# Tuning a minibinder against a phage dioxygenase domain

The target is an Fe2OG dioxygenase domain-containing protein from Synechococcus phage ACG-2014b, possibly a single domain of it.

Target sequence: MKKILFVENFLSQEECEFCINFFDSKMGDSFQYGDNNTTPLDLLPYEKDFSIFNERTINLCKSLYPSEYTISNNELVKWYPGISSMKLHLDFSTDIWSAIVYLNDGYYGGKTFFENTMEITPKKGSIVLFSGSKIPHGVTPLINGNRYTLAYWISENV

Starting minibinder, 66 residues: EEFEIKITEERKEGNTLIYKFEIKNDDNEADIEIVRITDDYVFIKVKGPPSALELIIKLLREFLKK

Computed backbone of the complex, before any changes:
Amino acid sequence: MKKILFVENFLSQEECEFCINFFDSKMGDSFQYGDNNTTPLDLLPYEKDFSIFNERTINLCKSLYPSEYTISNNELVKWYPGISSMKLHLDFSTDIWSAIVYLNDGYYGGKTFFENTMEITPKKGSIVLFSGSKIPHGVTPLINGNRYTLAYWISENV
Amino acid sequence: EEFEIKITEERKEGNTLIYKFEIKNDDNEADIEIVRITDDYVFIKVKGPPSALELIIKLLREFLKK
Repeated sequence: MKKILFVENFLSQEECEFCINFFDSKMGDSFQYGDNNTTPLDLLPYEKDFSIFNERTINLCKSLYPSEYTISNNELVKWYPGISSMKLHLDFSTDIWSAIVYLNDGYYGGKTFFENTMEITPKKGSIVLFSGSKIPHGVTPLINGNRYTLAYWISENV
Repeated sequence: EEFEIKITEERKEGNTLIYKFEIKNDDNEADIEIVRITDDYVFIKVKGPPSALELIIKLLREFLKK
């Protein structure tokens, strides 16, 4: 059984603003990258700054399936209206969990979607947690407004 | 903390099953919606204070045992 968990109020409003301000302070005038036309900020160098969020996300994974986990990668990502999207895909097979935290809302388009299943309506401070190596997913074209997300890819320790 | 648990909705739409729960104590209230979307997928939505999250997820795990 494939599970998609959506949790509201996972981050507070203030915690969401911290993440957005952190992104803006590091990236300044952002440039789009690759096929998604987004600007990612790699957070592995900033583990200390994000330890509270990382621990909270790992604990959520443990609540669904008790195990020892490692964050394979995590990013703050800015998405741009008119150009940003993500094609339907699967994550790397070693990533047990994928998580997306919606740092803002009120934009149009830019919805996380799961193949032949559903779209997620973004809500500031919410998280969606799912097995991205098993559930094909993407992001619909962002039409209006900027989108900021905090993304996690999480593997099981050997 | 202990929570009171109330099933507030139980219905079927074809092969889709929908359960809604209200979970409360003196200070907090949380809502859980469980939707079996397909034979292969379950969507779980949780709304509530962060302090209740671990307990709510523990309850969901017990409910969703196979």

The site comprises the target's first strand (K2 to V7), its flanking loops, the patch around T117 and M118, and a helix face from R56 to L64. The binder meets it mainly with its fourth strand and its helix. All structures and binding effects here are computed, not measured. Each trial is compared with the baseline, the best design so far.

## Trial 1: Y41L

In predicted binding, Y41L is a large improvement over the baseline and is carried forward. On the binder's fourth strand, tyrosine touches target K2, T117 and I135, while leucine trades I135 for I4. The smaller aliphatic side chain probably sits better against the target's strand. Binder D40 also gains a salt bridge to target K2, and binder E54 a hydrogen bond to target N59.

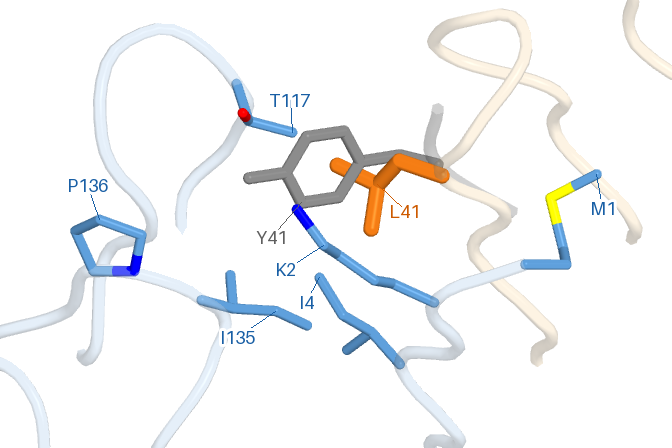
Y41L near target K2, I4, T117 and I135, with the old side chain gray, the new one orange and target residues blue. Here and below, any dashes link polar atoms that lie close in one sampled model; some don't hold up in repeat predictions, and the text doesn't count them.

## Trial 2: D40W and R61E

With D40W and R61E, the complex is expected to form less readily, so the baseline stays. Tryptophan in the binder's loop keeps the backbone hydrogen bond to target K2 but cannot form the salt bridge. On the helix, glutamate loses arginine's hydrogen bond to the target S63 backbone and only grazes L64. Either replacement could be responsible.

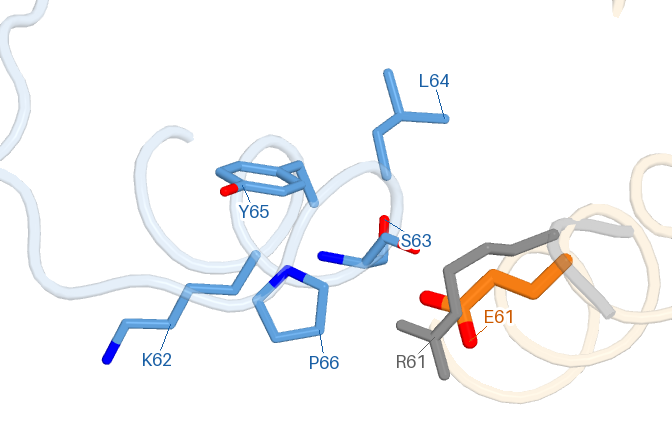
R61E beside target S63, L64 and P66.

## Trial 3: V46K and L53F

With V46K and L53F, the binder is predicted to underperform the baseline by far, and both are dropped. In the baseline, V46 pairs with the backbone of target F6 and E8, and L53 rests against target V7, F10 and L60. The variant cannot be placed reliably, so its contacts are unknown. A charge or added bulk may disturb this hydrophobic junction.

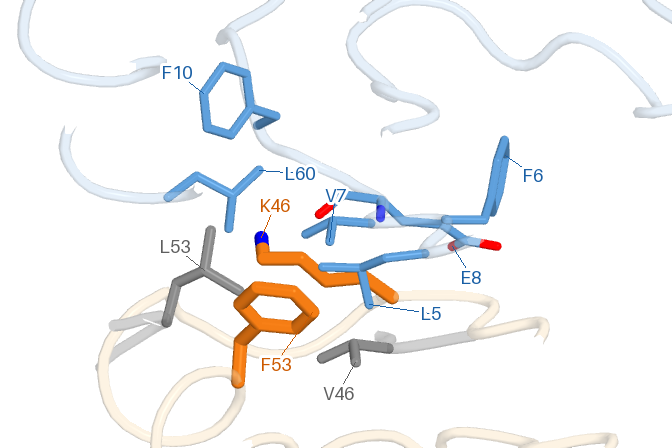
V46K and L53F laid onto the earlier pose, near target V7, F10 and L60.

## Trial 4: D40S, I44L and K47E

D40S, I44L and K47E versus the baseline: much weaker predicted binding, and none is kept. Serine gives up the salt bridge to target K2. Leucine preserves strand pairing but loses contact with target L5. Glutamate removes a like-charge pairing with target K123 only to create one with target E8. These costs cannot be separated.

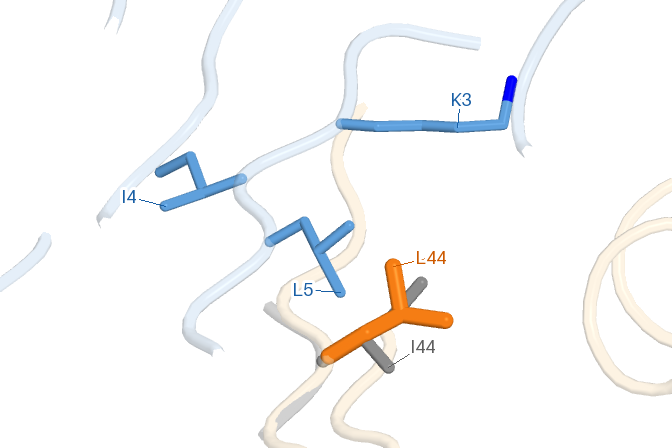
I44L beside target K3, I4 and L5.

## Trial 5: D39L, K45R and L64Q

With D39L, K45R and L64Q, the design likely ranks below the baseline as a binder and is set aside. Loop position 39 skims target M1 either way. Arginine keeps the salt bridge to target E8 but lies less closely against it, and glutamine on the helix loosens contact with target K3. These modest changes identify no single cause.

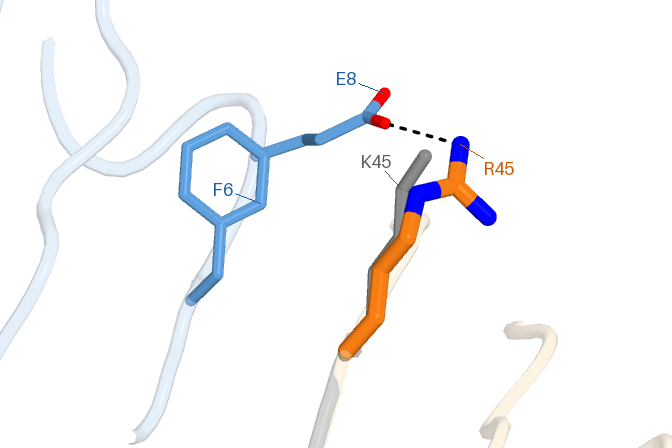
K45R beside target F6 and E8.

## Trial 6: F63Y

F63Y seems not to matter for predicted binding, and the baseline stands. Neither ring at this binder helix position contacts the target consistently, so the added hydroxyl presumably finds no partner there.

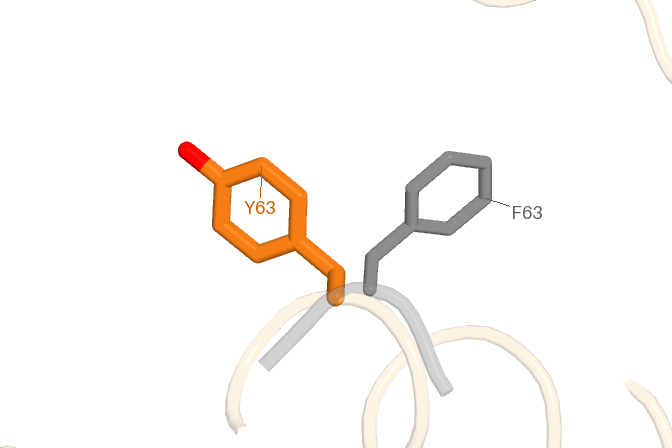
F63Y, with no target residue close enough to be drawn.

## Trial 7: D40Q and K45V

In modelled binding, D40Q with K45V is a step backward, and the pair is discarded. The salt bridges to target K2 and E8 both disappear, and valine hardly reaches target F6, which lysine lay against. Together these losses plausibly outweigh a new hydrogen bond from binder G48 to target N9.

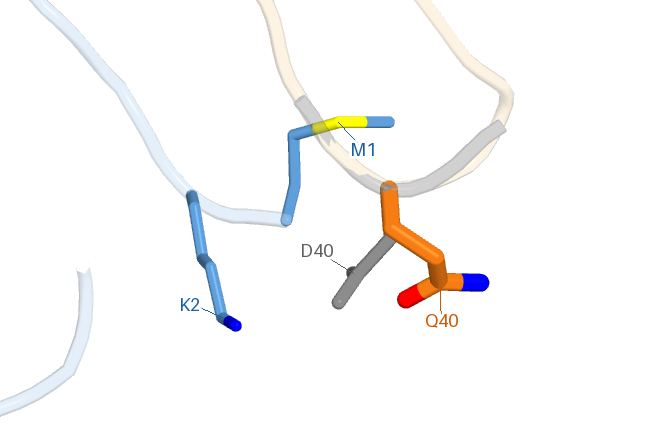
D40Q beside target M1 and K2.

## Trial 8: I44F

With I44F alone, the complex is predicted to form far less readily, so isoleucine stays. Phenylalanine retains the backbone bonds to target I4 and F6, still meets L5, and adds K3. However, binder K45 loses its salt bridge to target E8, and binder L53 leaves target V7. The ring may fit poorly enough to unsettle the surrounding interface.

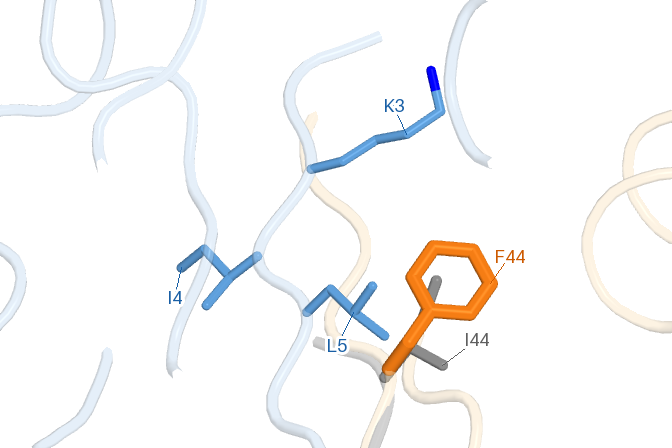
I44F beside target K3, I4 and L5.

## Trial 9: I44W, E54T and K58N

With I44W, E54T and K58N, the binder falls far short of the baseline in the prediction, and all are rejected. Tryptophan reaches target L5 and L64, while binder I57 loses L5. Threonine drops the hydrogen bond to target N59, and asparagine still touches target S63. Since leucine, phenylalanine and tryptophan at 44 all accompany large losses, isoleucine's particular shape probably matters.

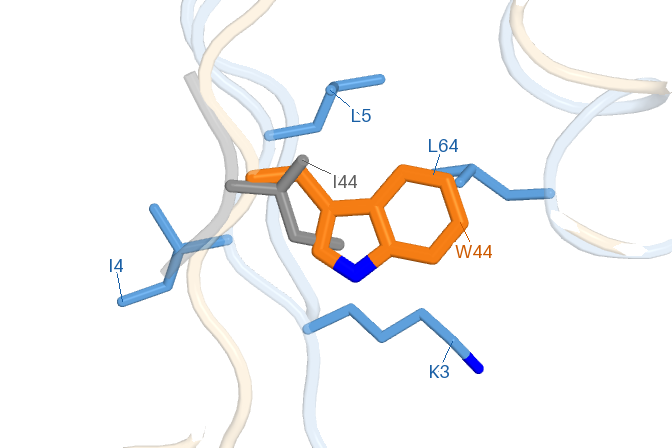
I44W near target L5 and L64.

## Trial 10: D39E, F43T and E54M

D39E, F43T and E54M versus the baseline: weaker modelled binding, so nothing is retained. Glutamate has no lasting target contact. Threonine gives up phenylalanine's hold on target I4, F6 and M118. Methionine exchanges the hydrogen bond to target N59 for broader contact along that helix. The pose shifts and binder D40 detaches from target K2, perhaps because the aromatic anchor is gone.

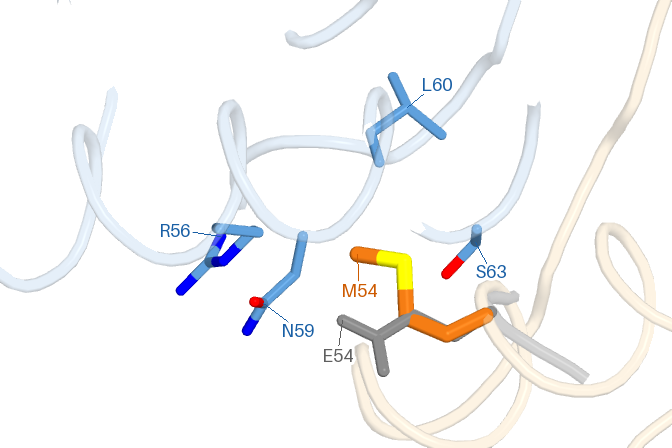
E54M beside target R56, N59, L60 and S63.

## Trial 11: I37F, V42I and K45H

With I37F, V42I and K45H, the design likely ranks above the baseline as a binder and takes its place. On the third strand, phenylalanine extends contact from target T117 to M118. Isoleucine keeps valine's contacts. Histidine stays against target F6 and swaps the E8 salt bridge for a hydrogen bond. Wider hydrophobic coverage may help, though no replacement is isolated. Binder D40 loses its salt bridge to target K2, which therefore appears dispensable.

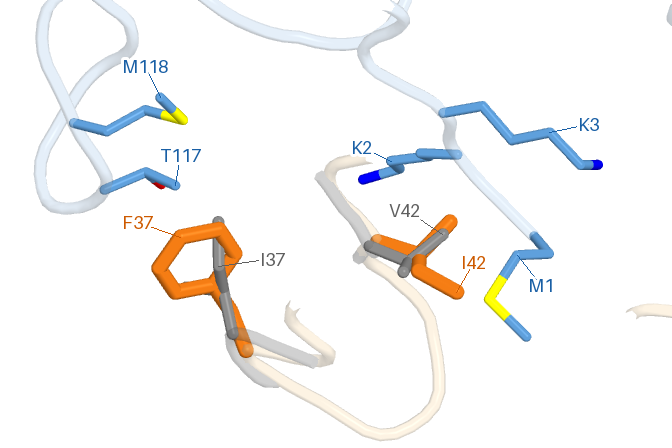
V42I and I37F near target M1, K3, T117 and M118.

## Trial 12: P50Q and R61A

P50Q with R61A seems to help predicted binding, and both join the baseline. Proline, early in the binder's helix, only brushes target N9, whereas glutamine hydrogen-bonds to target E15 and the F10 backbone. Alanine keeps contact with target L64 but surrenders P66 and the bond to S63. The new polar contacts are a plausible, unproven source of the gain.

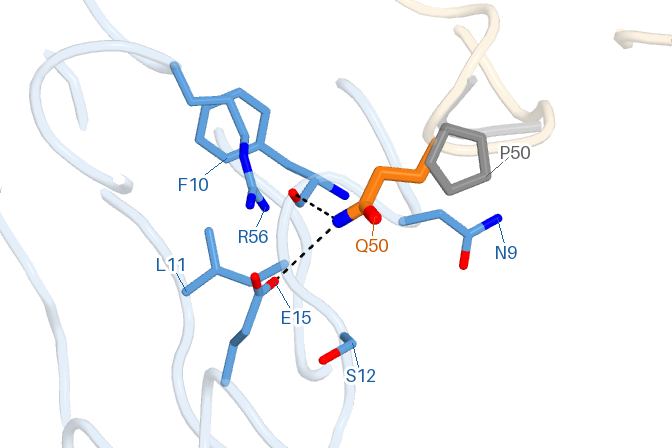
P50Q near target N9, F10 and E15.

## Trial 13: E2K and F43Y

In predicted binding, E2K with F43Y is neither a gain nor a loss, and the baseline is unchanged. Binder position 2 makes no stable target contact with either charge. Tyrosine covers target I4, F6 and M118 as phenylalanine does, suggesting that either ring serves.

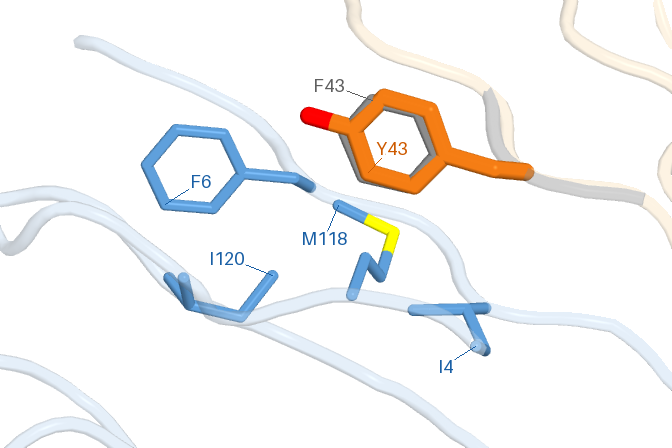
F43Y near target I4, F6 and M118.

## Trial 14: L53Y and A61P

With L53Y and A61P, the complex is expected to form about as readily, and neither is adopted. Tyrosine keeps target F10 and trades V7 for R56, hydrogen-bonding to its backbone. Proline touches target S63 instead of L64. Gains and losses may cancel. This tolerance of a ring at 53 casts suspicion on V46K in trial 3, although the baselines differ.

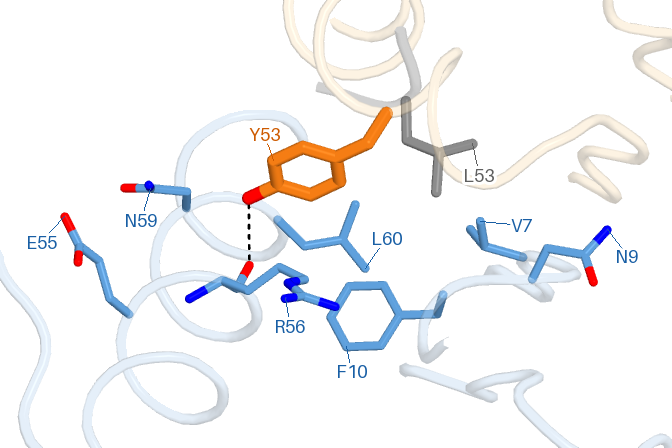
L53Y near target V7, F10 and R56.

## Trial 15: D39P and F43Y

With D39P and F43Y, the binder is predicted to perform like the baseline, which remains. Proline, like aspartate, scarcely meets target M1, and tyrosine again preserves the ring's contacts. Binder D40 loses a hydrogen bond to the target M1 backbone at no evident cost.

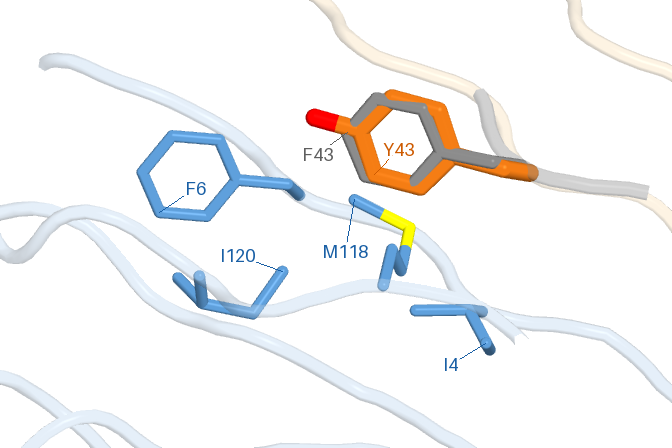
F43Y beside target I4, F6, M118 and I120.

## Trial 16: D39W and L64D

D39W and L64D versus the baseline: about equivalent in predicted binding, so neither is kept. Tryptophan remains marginal to target M1, while aspartate turns leucine's faint contact with target K3 into a salt bridge. Lost contacts, between binder L41 and target I4 and between binder L53 and target V7, may offset it.

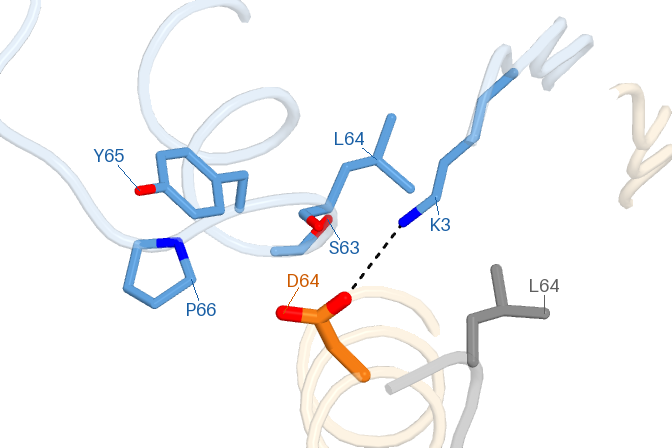
L64D near target K3 and S63, with the old binder laid onto the new pose.

## The final design

The best design comes from trial 12 and carries I37F, Y41L, V42I, K45H, P50Q and R61A. Its interface is confidently modelled, and its predicted binding is far better than the start's.

Final sequence: EEFEIKITEERKEGNTLIYKFEIKNDDNEADIEIVRFTDDLIFIHVKGPQSALELIIKLLAEFLKK

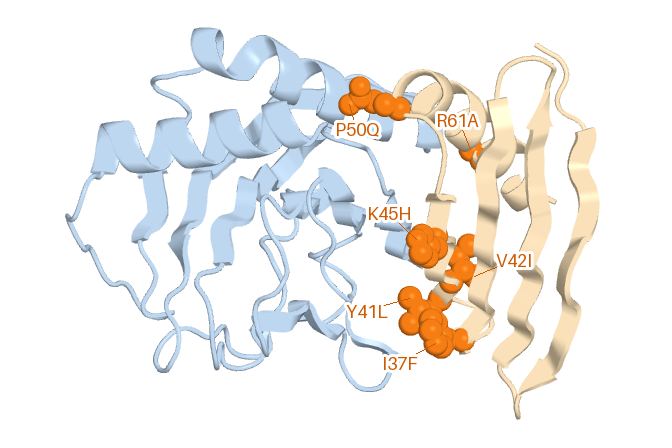
The final complex, with the target pale blue, the binder pale orange and side chains that differ from the start as orange spheres.

## What the target wants

The predictions favor a binder strand, positions 40 to 46, paired with the target backbone from K2 to E8. Leucine at binder 41 and isoleucine at 44 have the firmest support, each coming from a single replacement. An aromatic ring at 43 covers target I4, F6 and M118, while valine at 46 meets target V7.

On the binder's helix, the predictions favor hydrophobic contact from 53 and 57 to target F10 and the L60 to L64 face. Glutamine at 50, hydrogen-bonding to target F10 and E15, belongs to a favorable group of replacements, as do F37, I42, H45 and A61, so their individual value is uncertain.

The predictions argue against bulky rings at binder 44 and, more tentatively, against leucine there, threonine at 43 and lysine at 46. Changes at binder 2, 39 and 63 offer little, and an extra salt bridge at the rim need not improve predicted binding.